# Side-chain replacements in a nanobody against a GYD domain protein

The target is a GYD domain-containing protein from Methanotrichaceae.

Target sequence: MKNYIMLTTLTEEGSRTVKNQPERILQVNKAVESWGAKIVGQYALFGPYDFLTLLQADDDMTILKIAAELGSRGTLKTMTLPAVTIDEFVKGISE

Starting nanobody, numbered sequentially: QVQLQQSGGGLVQAGGSLRLSCAASGRTDALSATGWFRQAPGKEREFVGGIDLVSGSTTYADSVRGRFTISRDDAKATVYLQMNSLKPEDTAVYYCATGLYTDDVEREEYYEIWGQGTQVTVSS

All structures and effects described here come from computational predictions of the interface, not from measurements.

## Contacts across the three loops

Round 1 changes the binder's Val54 to Ile and Asp103 to Tyr. Val54, in CDR2, rests against target Arg24 and Gln27, while Asp103, in CDR3, only grazes target Arg24, Arg73 and Thr75. Put simply, the pair is predicted to make the binder stick less tightly. The variant has no reliable placement, so its new contacts are unknown, and the starting design remains the parent.

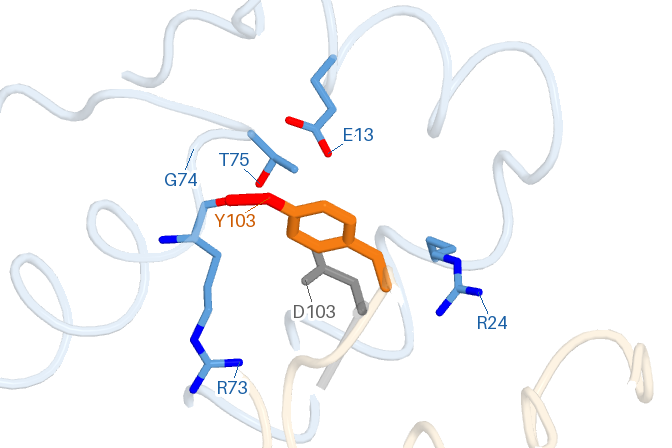
Asp103 to Tyr near target Arg24, Arg73 and Thr75, with the old side chain gray, the new one orange and target residues blue. Here and below, any dashes link polar atoms that lie close in one sampled model; some don't hold up in repeat predictions, and the text doesn't count them.

Round 2 changes Asp29 to Pro and Tyr110 to Leu. Asp29, in CDR1, brushes target Gln27 and Lys30, and Tyr110, in CDR3, lies against target Arg73. The pair is a predicted loss for binding, and its position on the target is uncertain. Leucine may be a poor substitute for a flat ring beside arginine.

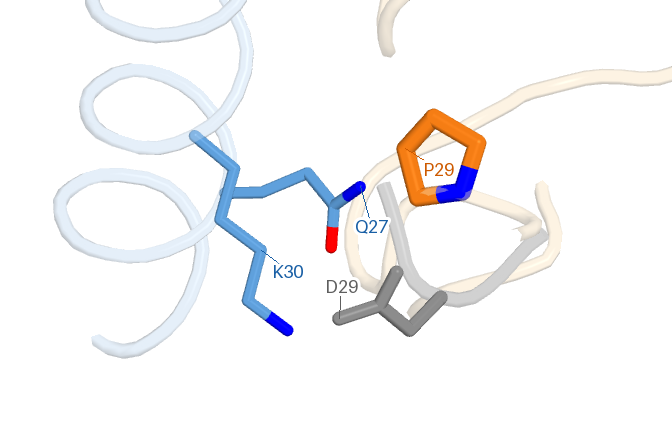
Asp29 to Pro, overlaid on the parent's pose, near target Gln27 and Lys30.

Round 3 changes Leu31 to Phe, Leu100 to Ile and Tyr110 to Arg. Leu31's backbone hydrogen-bonds to target Gln27, while Leu100 and Tyr110 contact target Ala31 and Arg73, respectively. Introducing these replacements lowers the predicted affinity. No dependable complex emerges, possibly because the new arginine repels target Arg73.

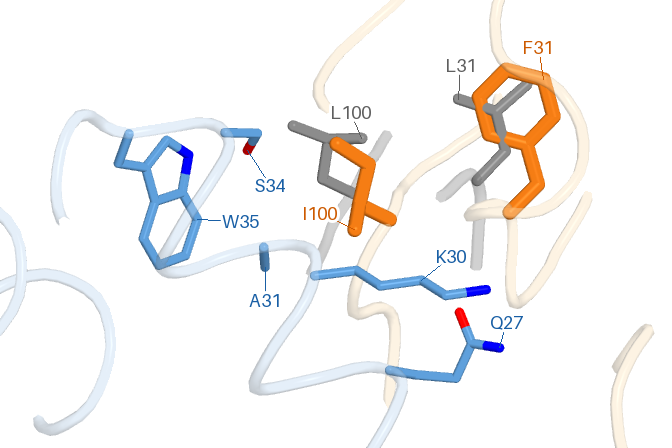
Leu100 to Ile and Leu31 to Phe, with target Gln27, Lys30, Ala31, Ser34 and Trp35.

## Around CDR3 position 101

Round 4 changes Ala30 to Pro and Tyr101 to Ser. The binder's Ala30 touches target Lys30 and makes a backbone hydrogen bond to target Gln27. Tyr101 nestles among target Val28, Trp35, Glu69, Leu70 and Arg73, hydrogen-bonding through its hydroxyl to Leu70's backbone and through its own backbone to Arg73. In short, the variant is expected to hold the target less tightly. Its placement is unresolved, but serine is probably too small for this hollow, and proline has no backbone NH to donate.

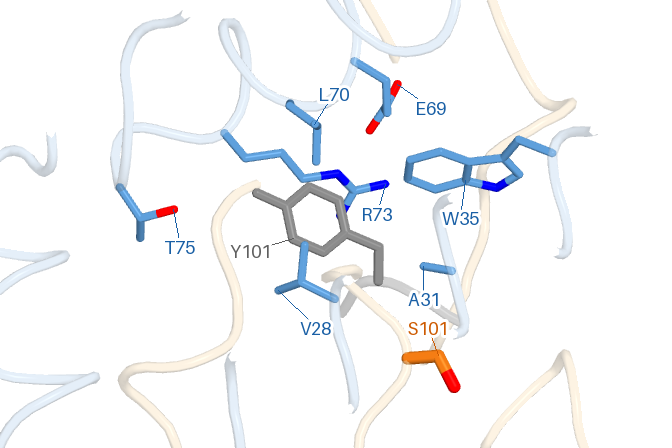
Tyr101 to Ser among target Val28, Trp35, Leu70 and Arg73.

Round 5 changes Asp52 to Leu and Tyr101 to His. Asp52, in CDR2, forms a salt bridge with target Arg24, and Tyr101 occupies its hollow. This is a computed loss for binding, with no convincing docked arrangement. Leucine cannot pair with a charge, and histidine's smaller, more polar ring may suit target Val28 and Leu70 poorly.

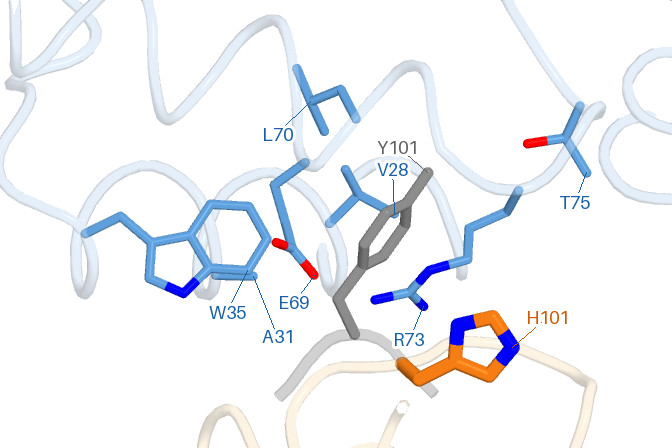
Tyr101 to His, overlaid on the parent's pose, among target Val28, Trp35, Leu70 and Arg73.

Round 6 changes Ala30 to Gln, Tyr101 to Met and Tyr110 to Trp. Ala30 meets target Gln27 and Lys30, and both tyrosines contact target Arg73. Introducing the trio decreases the modelled affinity and leaves the binding geometry unclear. Methionine is hydrophobic but lacks tyrosine's ring and hydroxyl, though either accompanying replacement could be responsible.

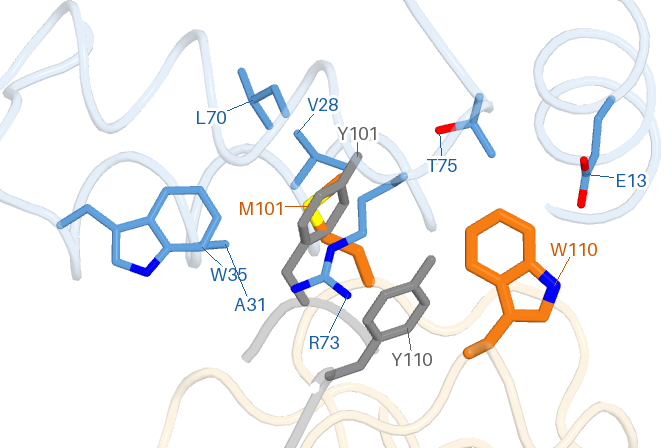
Tyr101 to Met and Tyr110 to Trp, with target Val28, Trp35, Leu70 and Arg73.

## Position 103 and its CDR3 neighbours

Round 7 changes Asp29 to Ser and Asp103 to Leu. The first aspartate lies loosely beside target Lys30, the second beside target Arg24 and Arg73. Put simply, the predicted grip on the target weakens. The model cannot place the variant with confidence. Removing two negative charges may cost attraction to this positive surface.

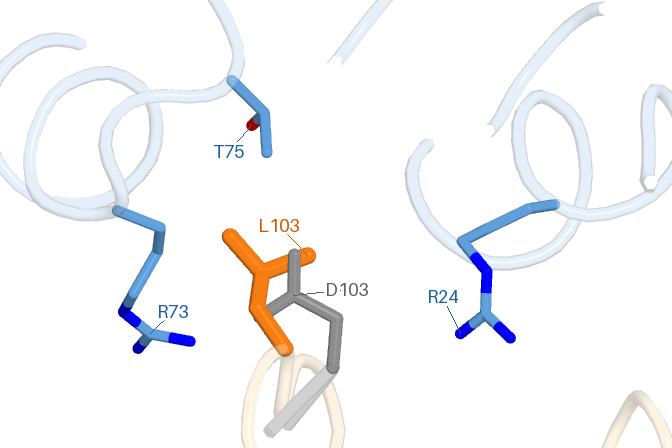
Asp103 to Leu, overlaid on the parent's pose, near target Arg24, Arg73 and Thr75.

Round 8 changes Asp103 to Tyr and Val105 to Pro. Asp103 skims the target's arginines, and Val105 has no consistent target contact. The combination is a predicted loss for binding. No trustworthy complex results, and such sparse original contacts do not explain why.

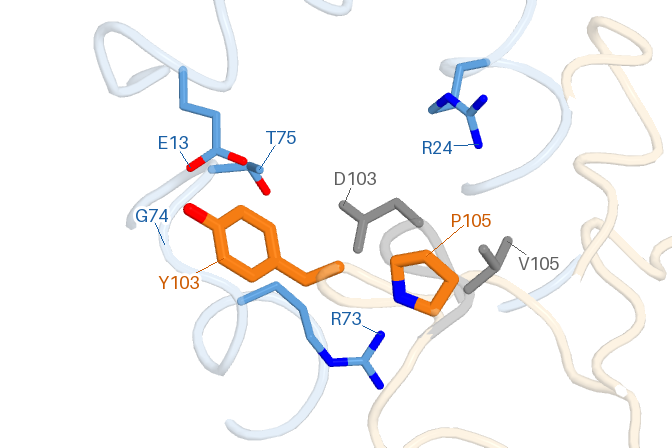
Asp103 to Tyr and Val105 to Pro, overlaid on the parent's pose, with target Arg24, Arg73 and Thr75.

Round 9 changes Tyr101 to Phe and Asp103 to Tyr. Tyr101's hydroxyl bonds to the backbone of target Leu70, with Asp103 lightly touching target Arg73 nearby. Introducing both reduces the expected affinity, and the placement is again doubtful. The missing hydroxyl may matter, but Tyr103 also appears in two earlier variants that rank below the parent.

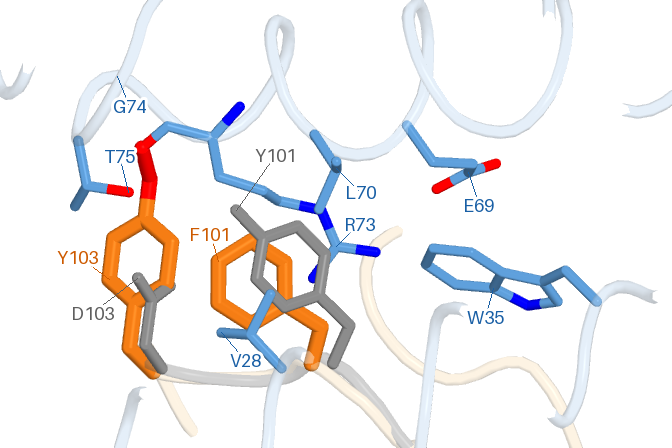
Tyr101 to Phe and Asp103 to Tyr, with target Trp35, Leu70, Arg73 and Thr75.

Round 10 changes Leu100 to Tyr, Asp103 to Pro and Glu112 to Asp, all in CDR3. Leu100 touches target Ala31, Asp103 makes only glancing contacts, and Glu112 sits near the like charge of target Glu69. Put simply, the trio is predicted to make the binder stick more tightly, and this variant becomes the parent.

Tyr100 covers target Lys30, Ala31 and Ser34, and Pro103 settles against target Arg73 and Thr75. Asp112 contacts target Trp35 and hydrogen-bonds to it. Tyr110 gains a backbone hydrogen bond to target Arg73, while Tyr101 loses contact with target Trp35 and Glu69 and its bond to target Leu70. Broader packing, a stiffer loop and less charge repulsion could each contribute.

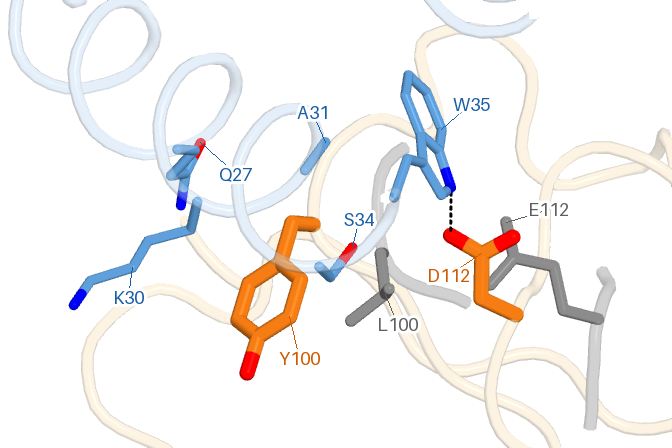
Leu100 to Tyr and Glu112 to Asp, with target Lys30, Ala31, Ser34 and Trp35.

## Along the target helix from Glu23 to Trp35

Round 11 changes Ser32 to Tyr and Tyr101 to Glu. Ser32, in CDR1, grazes target Arg24 and Gln27. Tyr101 now sits against target Val28, Leu70 and Arg73, hydrogen-bonding to Arg73 and Thr75. The pair is a large predicted loss for binding. With no reliable structure, the cause is open, but a charge between hydrophobic residues is likely costly.

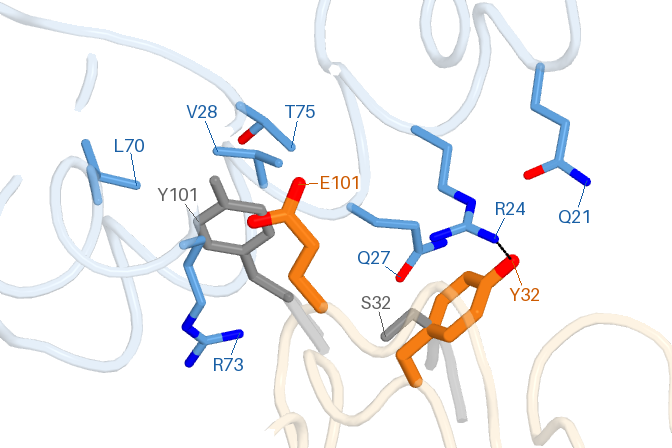
Tyr101 to Glu and Ser32 to Tyr, with target Arg24, Gln27, Val28, Leu70 and Arg73.

Round 12 changes Val54 to Pro and Asp112 to Ser. In this parent, Val54 contacts target Gln21, Glu23 and Arg24, and Asp112 bonds to target Trp35. Introducing these replacements sharply decreases the computed affinity, leaving no credible placement. Proline may distort CDR2, and serine may be too short to reach the tryptophan.

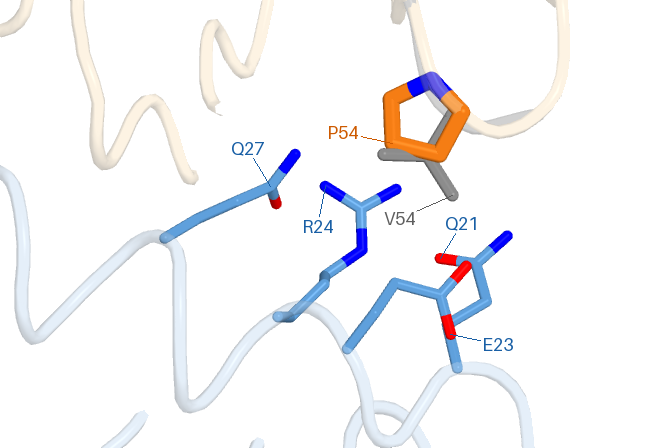
Val54 to Pro, overlaid on the parent's pose, near target Gln21, Glu23 and Arg24.

Round 13 changes Val54 to Leu and Glu109 to Asp. Val54 leans on target Gln21, Glu23 and Arg24, while Glu109, in CDR3, just reaches target Arg73. In plain terms, the binder is expected to stick more tightly, and both replacements pass into the new parent. Both positions keep the same partners, and Ala30 loses its backbone bond to target Gln27, so the contacts do not explain the gain. Leucine's longer reach may simply fit better.

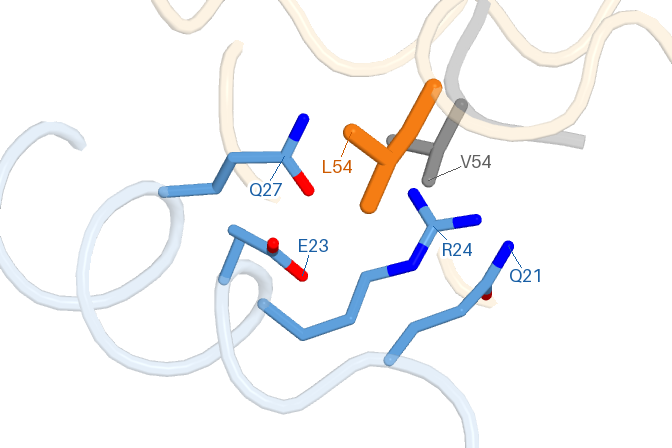
Val54 to Leu beside target Gln21, Glu23 and Arg24.

Round 14 changes Leu31 to Val and Asp52 to Leu. Leu31's backbone bonds to target Gln27, and Asp52 pairs with target Arg24. This is a large modelled loss for binding, and the variant finds no settled position. As in round 5, the missing salt bridge is a plausible cause.

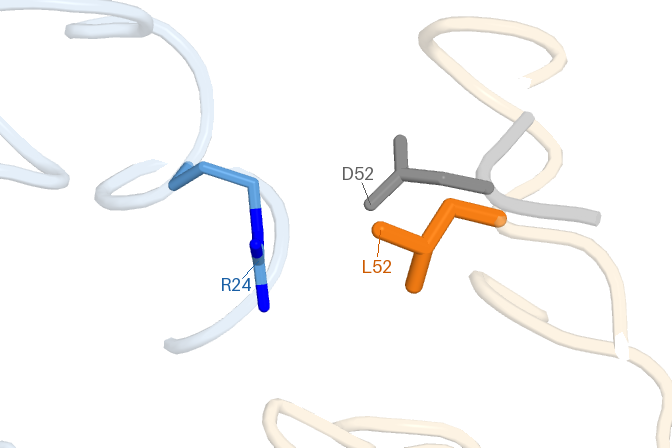
Asp52 to Leu beside target Arg24.

Round 15 changes Leu31 to Ile and Tyr100 to Phe. Leu31 bonds to target Gln27 through its backbone, and Tyr100 covers target Lys30, Ala31 and Ser34. Introducing the pair increases the predicted affinity, and the variant becomes the parent.

Phe100 trades target Lys30 for Trp35, a contact that may suit its nonpolar ring. Ile31 only brushes target Gln27, but Ala30 regains its backbone bond there. The binder's Arg27 no longer sits close to the like charge of target Lys30, which may also help. Meanwhile, Leu54 loses contact with target Gln21, and Tyr110 loses its backbone bond to target Arg73.

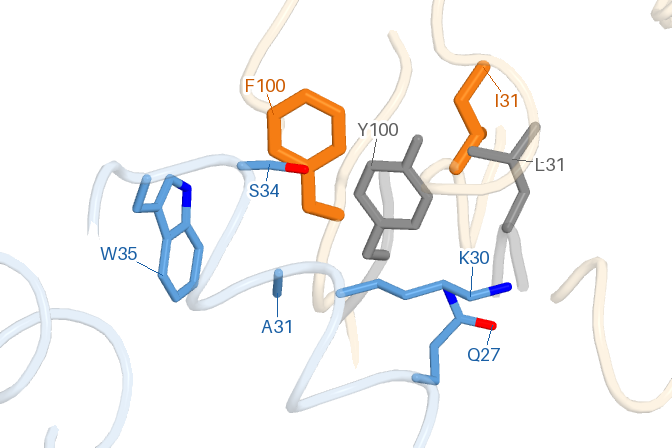
Tyr100 to Phe and Leu31 to Ile, with target Gln27, Ala31, Ser34 and Trp35.

## Near the target's Arg73, Lys30 and Arg24

Round 16 changes Tyr101 to Arg and Asp112 to Ser. Tyr101 lies among target Val28, Trp35, Leu70 and Arg73, with hydrogen bonds to Arg73 and Thr75, and Asp112 bonds to target Trp35. Put simply, the binder is predicted to stick far less tightly. Its placement is unreliable, but arginine would bring a positive charge into a largely hydrophobic hollow already bordered by one.

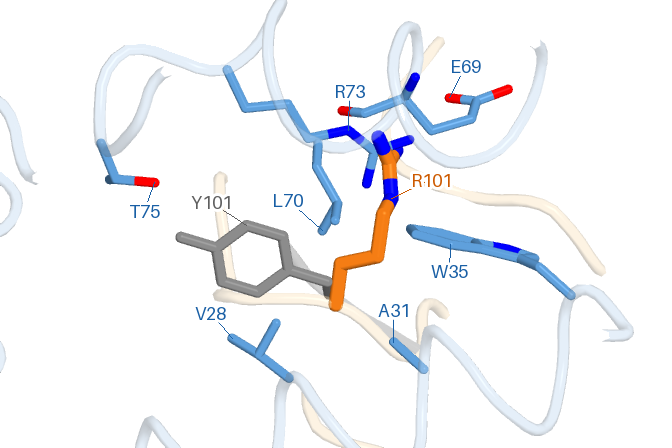
Tyr101 to Arg, overlaid on the parent's pose, among target Val28, Trp35, Leu70 and Arg73.

Round 17 changes Asp29 to Leu and Asp52 to Gly. Asp29 now forms a salt bridge with target Lys30, as Asp52 does with target Arg24. The pair is a large predicted loss for binding. No well-defined complex remains, probably because neither new residue can form a salt bridge.

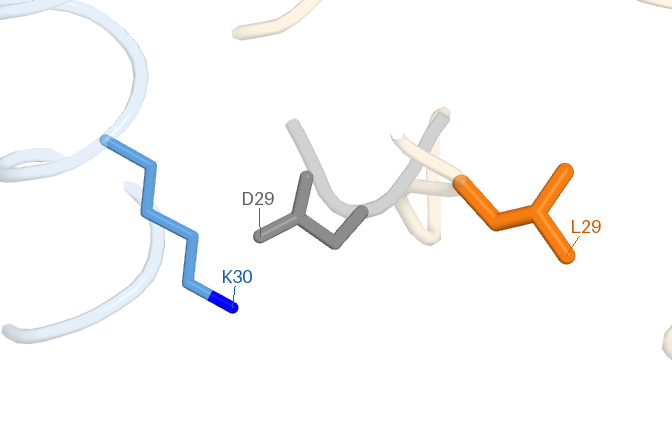
Asp29 to Leu, overlaid on the parent's pose, beside target Lys30.

## The interface as a whole

The best design comes from round 15 and carries Ile31, Leu54, Phe100, Pro103, Asp109 and Asp112. Its interface is modelled with confidence, and its predicted binding is far better than the starting nanobody's.

Best design: QVQLQQSGGGLVQAGGSLRLSCAASGRTDAISATGWFRQAPGKEREFVGGIDLLSGSTTYADSVRGRFTISRDDAKATVYLQMNSLKPEDTAVYYCATGFYTPDVEREDYYDIWGQGTQVTVSS

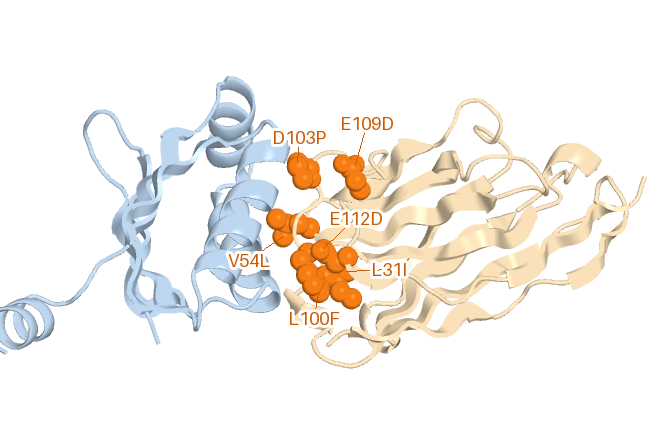
The whole complex, with the target pale blue, the binder pale orange and side chains that differ from the start as orange spheres.

Every round combines replacements, so individual preferences are inferences. The predictions favor Tyr101 in the hollow formed by target Val28, Trp35, Leu70 and Arg73, with an aromatic ring at binder position 100 covering target Ala31, Ser34 and Trp35. They favor compact Pro103 against target Arg73 and Thr75, and Tyr110 lying on target Arg73 and bonding to the backbone of target Ser72. Leu54 supplies aliphatic packing on target Glu23 and Arg24, while Ala30 and Ser32 meet target Gln27.

Short acidic side chains complete the interface: Asp29 for target Lys30, Asp52 for target Arg24 and Asp112 for target Trp35. The predictions argue against neutralizing these aspartates, replacing Tyr101 or Tyr110, placing tyrosine or leucine at binder position 103, or adding positive charge near target Arg73.